The target is a bacterial sulfurtransferase.

Target sequence: MNTELPERDGDGYLTDMNAWTPEVARAMAEDDEYELTDEKWQQILKAREYYDEFNVVPPIRKFSKYLGADQKAMFKLWLTGPMKPITKYGGLPKPTGCV

Starting nanobody (VHH) binder, numbered sequentially along the chain: QVQLVESGGALVQPGGSLRLSCAASGFPIKYYSMRWYRQAPGKEREWVAAITALNGRTTYEDSVKGRFTISRDDARNTVYLQMNSLKPEDTAVYYCAASVWHSLRRGKDEKGPNHWGQGTQVTVSS

Predicted complex (target, then binder):
Amino acid sequence: MNTELPERDGDGYLTDMNAWTPEVARAMAEDDEYELTDEKWQQILKAREYYDEFNVVPPIRKFSKYLGADQKAMFKLWLTGPMKPITKYGGLPKPTGCV
Amino acid sequence: QVQLVESGGALVQPGGSLRLSCAASGFPIKYYSMRWYRQAPGKEREWVAAITALNGRTTYEDSVKGRFTISRDDARNTVYLQMNSLKPEDTAVYYCAASVWHSLRRGKDEKGPNHWGQGTQVTVSS
């Protein structure tokens, strides 16, 4: 599959959220040398589901409840705060709460 | 050359069953929400059923619950709609669709599916 990467901003987020496809996400992660396992994909797709329903990116506490997942397990899976890679590779807005 | 091709539409009697297939080519369906829509003559296209990627959660329009079953076979890149207890009001062209959005809000689909099939005719008549 031949996928051109859409424009990404300086933090690596898509500038046009409507350009997102699973193929784009795979290509973004491949370019960043970031592994997207099926478990990570599941959480990315659930975040897109949440955004489609509520038009906001949830904070980690709300999102973990939405998933029925343990927050510690999510940190182990993503090896960082989960909401940044989830939203970046999910083509969603940057999480709120950056200080 | 992304394509979705539906098959299995036919003329059946009320109370009958049909199984529709949708074969995808040019893209893998694994990470897409797959959906069925239908359009009766003179009516707007309406959502019928959806199945999410990976965890396979299914949702149905109220008038088909208990009668229709959506399923997917990601290895064969194919989606199915099993239709039982068919009624004349199920008569329509049935469309397979793929969407990057996994939520269906009742009565709303702001972004629409990304890929559509050409449709297969189902007719339920005596």
């Amino acid at each position: 599959m031949n996928t051109e990467l859409p424009e990404r901003d300086g933090d690596g987020y898509l500038t046009d959220m409507n350009a997102w496809t699973p193929e784009v996400a795979r290509a973004m992660a491949e370019d960043d040398e970031y592994e997207l396992t099926d478990e990570k994909w599941q959480q990315i797709l659930k975040a897109r589901e949440y955004y489609d329903e509520f038009n906001v990116v949830p904070p980690i506490r709300k999102f973990s409840k939405y998933l029925g997942a343990d927050q510690k397990a999510m940190f182990k899976l993503w090896l960082t705060g989960p909401m940044k890679p989830i939203t970046k590779y999910g083509g969603l807005p940057k999480p709120t709460g950056c200080v | 050359q992304v394509q979705l091709v539906e098959s299995g539409g036919a003329l059946v009697q009320p109370g009958g069953s049909l199984r529709l297939s949708c074969a995808a080519s040019g893209f893998p369906i694994k990470y897409y929400s797959m959906r069925w829509y239908r359009q009766a003559p003179g009516k707007e296209r309406e959502w019928v059923a959806a199945i999410t990627a990976l965890n396979g959660r299914t949702t149905y329009e109220d008038s088909v619950k208990g009668r229709f079953t959506i399923s997917r076979d990601d290895a064969r890149n194919t989606v199915y709609l099993q239709m039982n207890s068919l009624k004349p009001e199920d008569t329509a062209v049935y469309y397979c669709a793929a969407s990057v959005w996994h939520s269906l809000r009742r009565g709303k689909d702001e972004k629409g599916p990304n890929h559509w099939g050409q449709g297969t005719q189902v007719t339920v008549s005596s």

Every structure and outcome below is a computed prediction of the interface, not a laboratory measurement.

## Design 1: Y31V

With Y31V in the binder's CDR1, predicted affinity falls sharply. The tyrosine rests against target Pro22 and Trp41 and hydrogen bonds to Asp38, whereas the variant cannot be placed reliably. Valine is probably too short to cover this patch. The starting nanobody remains the parent sequence.

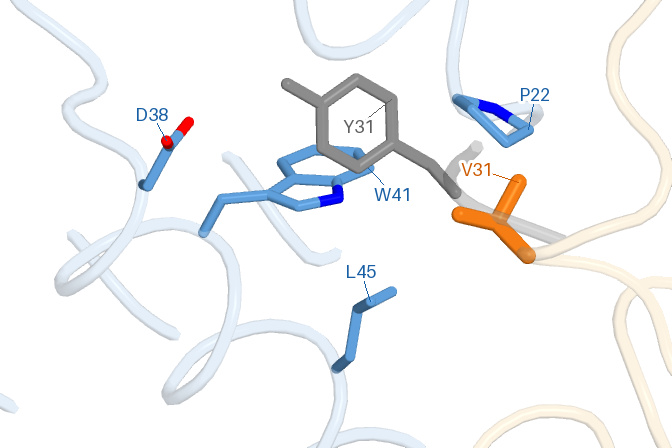
Y31V near target Pro22, Asp38, Trp41 and Leu45, with the old side chain gray, the new one orange and target residues blue. Only one of the repeated predictions is pictured each time, with dashes for its possible hydrogen bonds; the text counts only contacts that most of the models share.

## Design 2: A53R

The CDR2 mutation A53R brings a large fall in predicted affinity and is discarded. Alanine only grazes target Leu45, and with arginine no dependable binding arrangement emerges. There may be too little room here for a long, charged side chain.

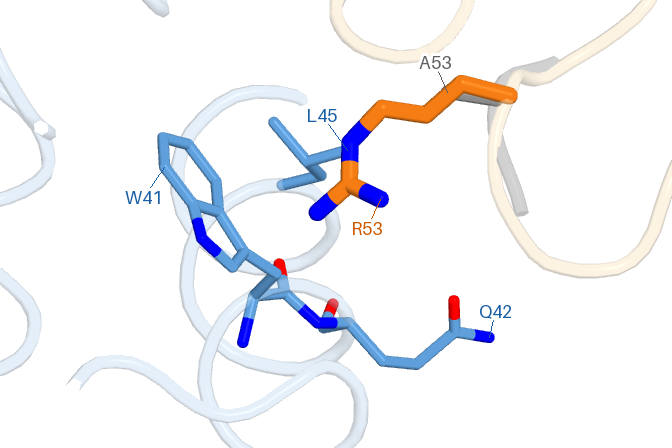
A53R laid onto the parent's pose, beside target Trp41, Gln42 and Leu45.

## Design 3: P28D

Predicted affinity holds steady with P28D in CDR1. Both proline and aspartate make only marginal contact with target Glu23, which may be why the added negative charge costs little. The parent sequence keeps proline.

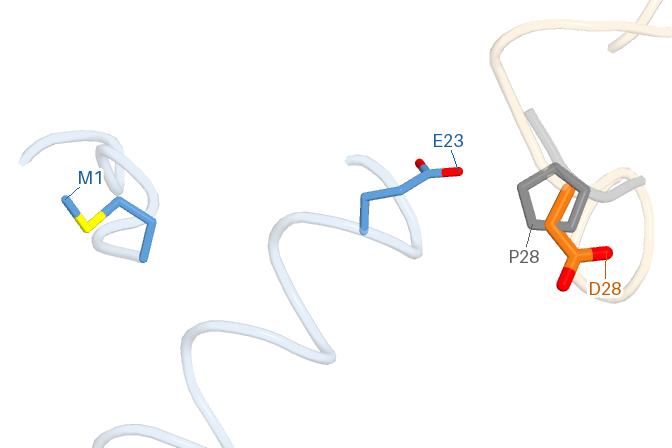
P28D with target Met1 and Glu23.

## Design 4: G26M

G26M, also in CDR1, leaves predicted affinity about the same and is not kept. Neither glycine nor methionine makes lasting contact with the target, so the added hydrophobic group apparently finds no partner.

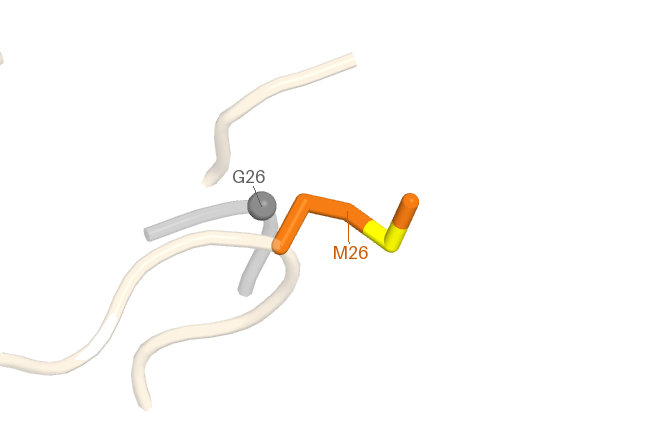
G26M, with no target residue close enough to be drawn.

## Design 5: Y31D and W101R

When Y31D in CDR1 is combined with W101R in CDR3, predicted affinity falls. Binder Asp31 still touches target Pro22 and Trp41, and trades the hydrogen bond to Asp38 for one to Trp41 and a salt bridge to target Arg26. Binder Trp101 lies against target Arg48, Tyr51, Asp52 and Leu92, while its replacement makes only a salt bridge to Asp52.

The binder also shifts, and among other changes its Lys30 loses a salt bridge to target Asp38 and approaches the like-charged target Arg26. The new ion pairs seem not to offset this rearrangement, although neither mutation is isolated as the cause. Both are dropped.

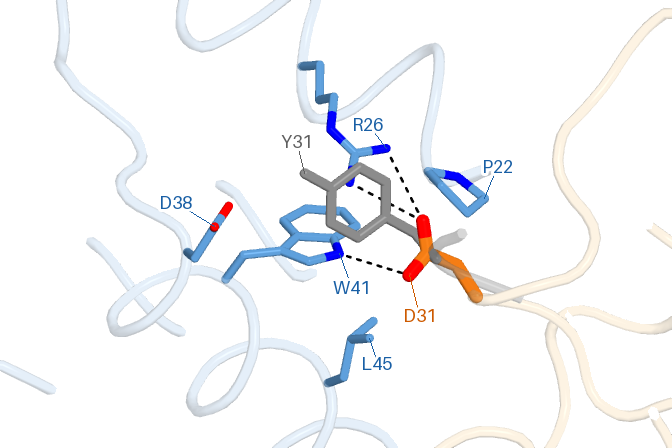
Y31D among target Pro22, Arg26, Asp38, Trp41 and Leu45.

## Design 6: F27V and W101D

Pairing F27V in CDR1 with W101D in CDR3 makes predicted affinity fall. Binder Val27 contacts target Glu23 more fully than phenylalanine does, but Asp101 retains only target Asp52 of the tryptophan's partners, placing two negative charges together. Binder Val100 and Arg105 also lose hydrogen bonds to target Arg48 and Glu53, respectively. Repulsion is a plausible cause, though the two effects cannot be separated. The parent sequence stands.

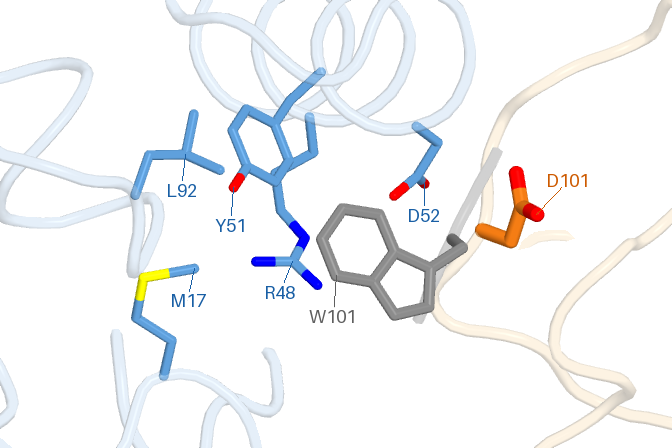
W101D with target Arg48, Tyr51, Asp52 and Leu92.

## Design 7: V100F and R105T

Two CDR3 mutations, V100F and R105T, together produce a steep fall in predicted affinity. Binder Phe100 keeps valine's contacts with target Trp20 and Thr21 and adds Pro22, but lacks the backbone hydrogen bond to Arg48. Binder Thr105 loses the packing and hydrogen bond that arginine makes with target Glu53. Crowding at the first site or lost reach at the second could be responsible, and neither mutation is retained.

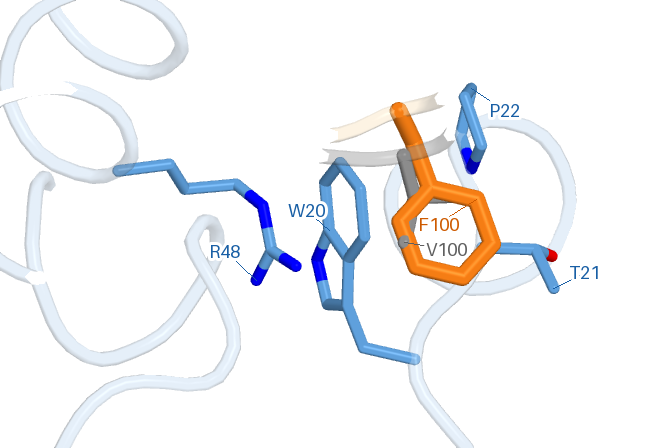
V100F beside target Trp20, Thr21, Pro22 and Arg48.

## Design 8: V100M

With V100M alone, predicted affinity falls sharply, so valine stays. Valine sits against target Trp20 and Thr21, while the methionine variant has no reliable docked position. Together with design 7, this suggests that the site suits a compact side chain.

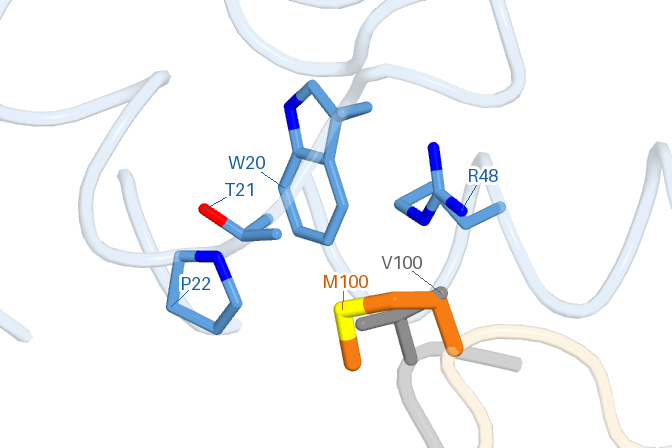
V100M with target Trp20, Thr21, Pro22 and Arg48.

## Design 9: Y32P and S103K

Y32P in CDR1 and S103K in CDR3 jointly cause a large fall in predicted affinity and are discarded. In the parent, binder Tyr32 contacts target Pro22 and hydrogen bonds to Glu23, and binder Ser103 touches target Asp52. The variant's placement is uncertain. Proline removes the aromatic ring and may distort the loop, but lysine could also contribute.

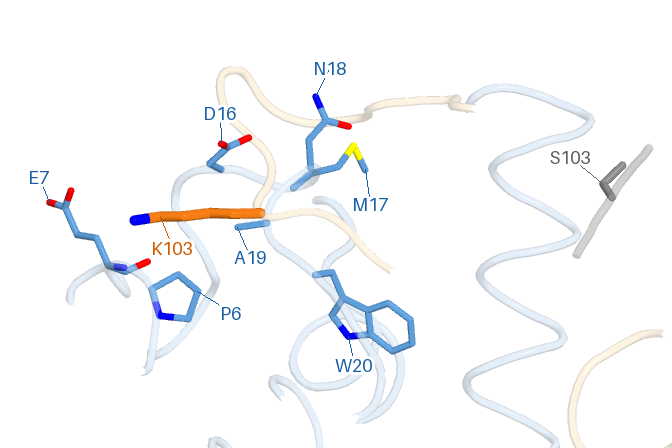
S103K laid onto the parent's pose, with target residues including Asp16, Met17, Asn18 and Trp20.

## Design 10: N55Q

N55Q in CDR2 has little effect on predicted affinity. Asparagine scarcely reaches target Gln42, whereas the longer glutamine packs against it and forms a hydrogen bond. That bond may gain little over the bonds to water it replaces. The parent sequence is unchanged.

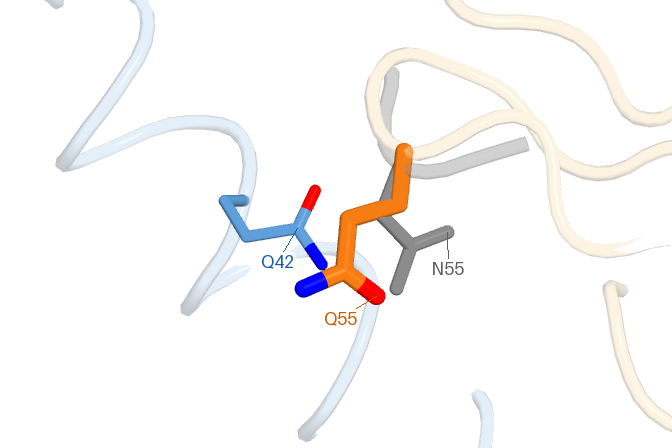
N55Q next to target Gln42.

## Design 11: W101K

Predicted affinity stays level with W101K in CDR3, which is not adopted. Lysine exchanges the tryptophan's broad packing for a salt bridge to target Asp52, and binder Val100 and Ser103 lose contacts. Charge pairing may compensate, or the large ring may contribute less than its contacts suggest.

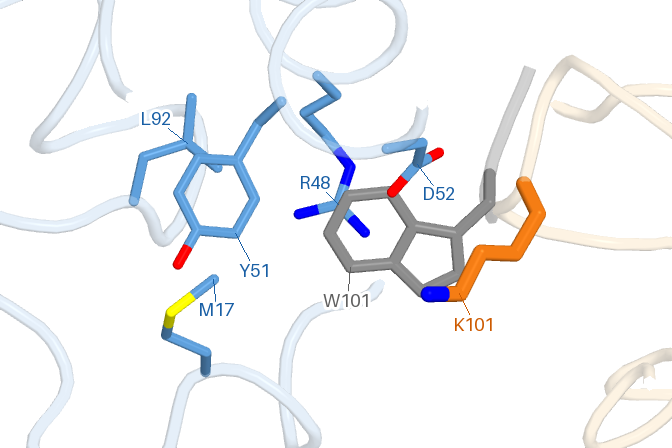
W101K near target Arg48, Tyr51, Asp52 and Leu92.

## Design 12: G26R and L54V

With G26R in CDR1 and L54V in CDR2, predicted affinity rises. Binder Arg26, like glycine, has no persistent target contact. At binder position 54, packing moves from target Trp41, Gln42 and Leu45 to Leu45 and Lys46. Binder His102 gains a backbone hydrogen bond to target Asp52, while CDR1 loses its salt bridge and hydrogen bond to target Asp38 and its Tyr32 packing against target Glu23.

The smaller valine may seat better on the target helix, and arginine may complement the target's overall negative charge, but neither effect is isolated. Both mutations enter the parent sequence.

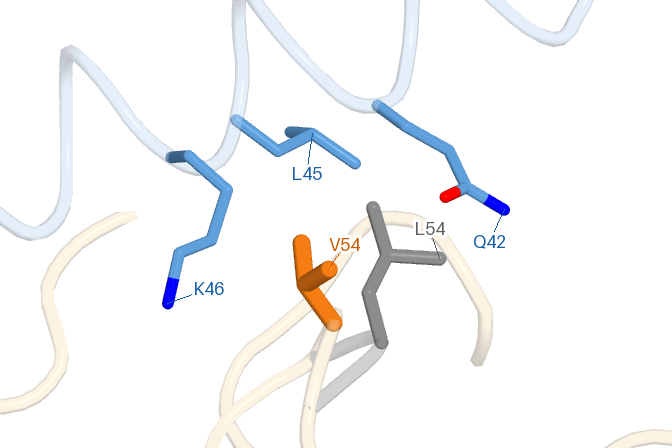
L54V with the old binder laid onto the new pose, beside target Gln42, Leu45 and Lys46.

## Design 13: Y32R

Y32R in CDR1 sends predicted affinity into a steep fall and is rejected. Tyrosine leans on target Pro22 and hydrogen bonds to Glu23. Although arginine could in principle pair with that glutamate, no trustworthy complex results. As in design 9, losing the ring against the proline is a likely cost.

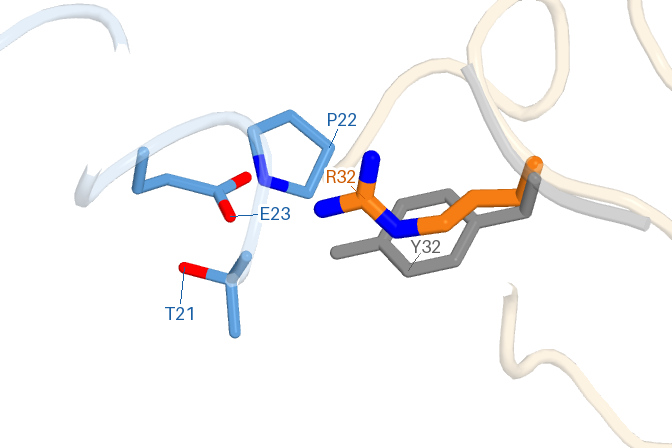
Y32R laid onto the parent's pose, near target Thr21, Pro22 and Glu23.

## Design 14: H102Y

The CDR3 mutation H102Y gives a rise in predicted affinity. In the parent, histidine offers only a backbone hydrogen bond to target Asp52. Tyrosine preserves it and adds packing against target Trp20, Leu45, Arg48 and Glu49. The larger ring probably fills a hollow lined by hydrophobic groups and the carbon stems of charged side chains. Tyr102 is carried forward.

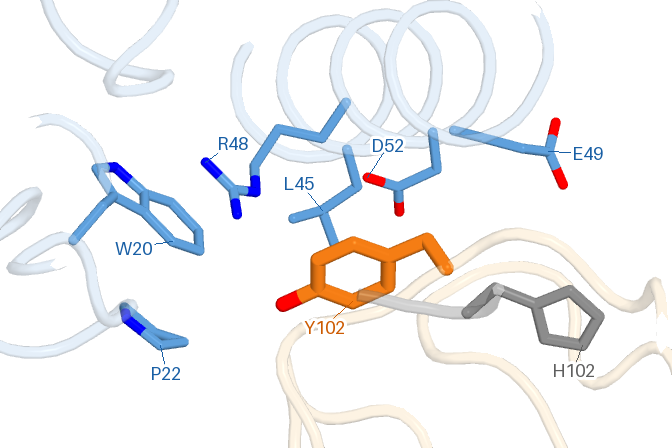
H102Y among target Trp20, Leu45, Arg48, Glu49 and Asp52.

## Design 15: W101F

After W101F in CDR3, predicted affinity is essentially unchanged. Tryptophan now packs only against target Asp52, and phenylalanine does the same, so the larger ring appears dispensable. Binder Val100 loses its backbone hydrogen bond to target Arg48 without evident cost. The parent sequence retains tryptophan.

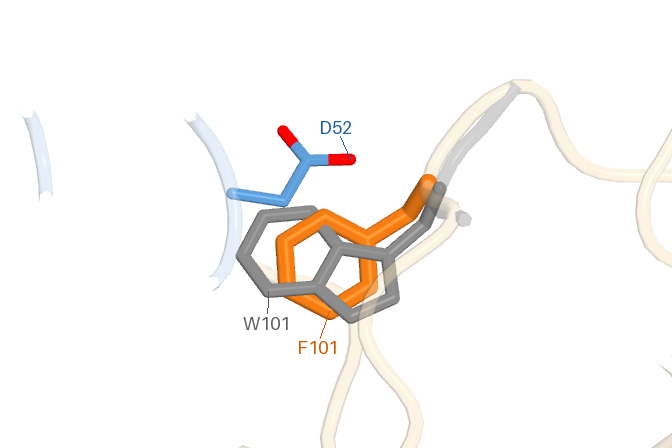
W101F beside target Asp52.

## Design 16: N55G

With N55G in CDR2, predicted affinity rises, and glycine joins the parent sequence. Asparagine brushes target Gln42 and Lys46, and glycine makes no stable contact, so local contacts do not explain the gain. Elsewhere, binder Arg105 gains a salt bridge to target Glu53, while binder Val100 loses its backbone bond to target Arg48. Glycine's backbone freedom may let the binder settle differently.

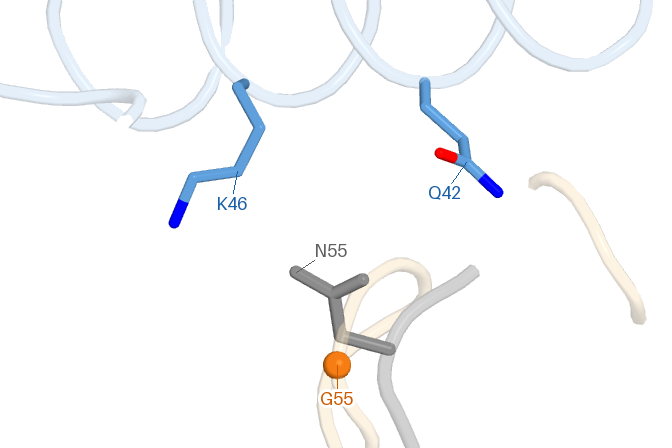
N55G near target Gln42 and Lys46.

## Design 17: Y31F

Y31F in CDR1 makes no clear difference to predicted affinity and is not kept. Phenylalanine retains tyrosine's packing against target Pro22 and Trp41, though not Leu45. Given the earlier valine and aspartate variants, the ring seems to matter more than the hydroxyl.

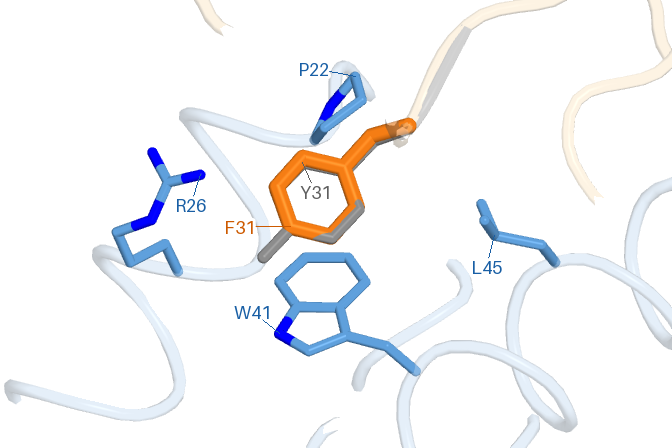
Y31F with target Pro22, Arg26, Trp41 and Leu45.

## Design 18: R57L

Predicted affinity remains about the same with R57L in CDR2. Arginine forms a salt bridge with target Glu49 but also lies near the positive Lys46, and leucine engages neither. The lost attraction and relieved repulsion may roughly cancel. Arginine is retained.

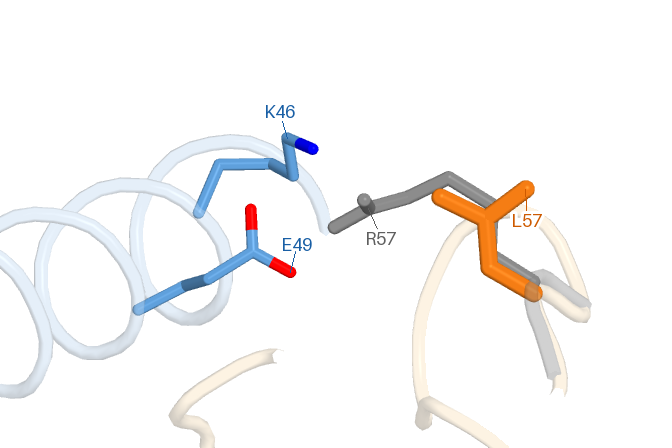
R57L near target Lys46 and Glu49.

## The resulting binder

Design 16 is the best overall. It carries G26R, L54V, N55G and H102Y, its interface is modelled with confidence, and its predicted affinity is far above that of the starting nanobody.

Final sequence: QVQLVESGGALVQPGGSLRLSCAASRFPIKYYSMRWYRQAPGKEREWVAAITAVGGRTTYEDSVKGRFTISRDDARNTVYLQMNSLKPEDTAVYYCAASVWYSLRRGKDEKGPNHWGQGTQVTVSS

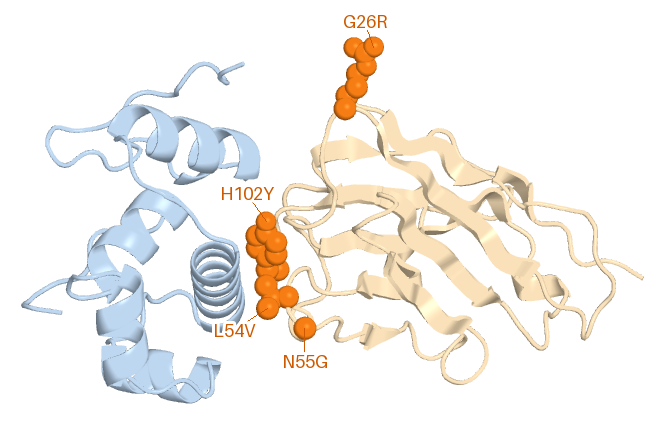
The final complex, with the target pale blue, the binder pale orange and side chains that differ from the start as orange spheres.

## What the target favors

The predictions favor aromatic side chains at three binder positions: tyrosine or phenylalanine at 31 against target Pro22 and Trp41, tyrosine at 32 against target Pro22 and Glu23, and tyrosine at 102 among target Trp20, Leu45, Arg48 and Glu49. Around these rings they favor small binder residues, namely Ala53, Gly55 and Val100. Val54 also fits, although it is tested only alongside Arg26.

Binder Lys30, Arg57 and Arg105 pair with target Asp38, Glu49 and Glu53, respectively, though Arg57 is replaceable. Binder position 101 accepts an aromatic ring or lysine beside target Asp52. The predictions argue against removing the rings at binder positions 31 and 32, against long or bulky side chains at 53 and 100 and, less certainly, against a negative charge at 101.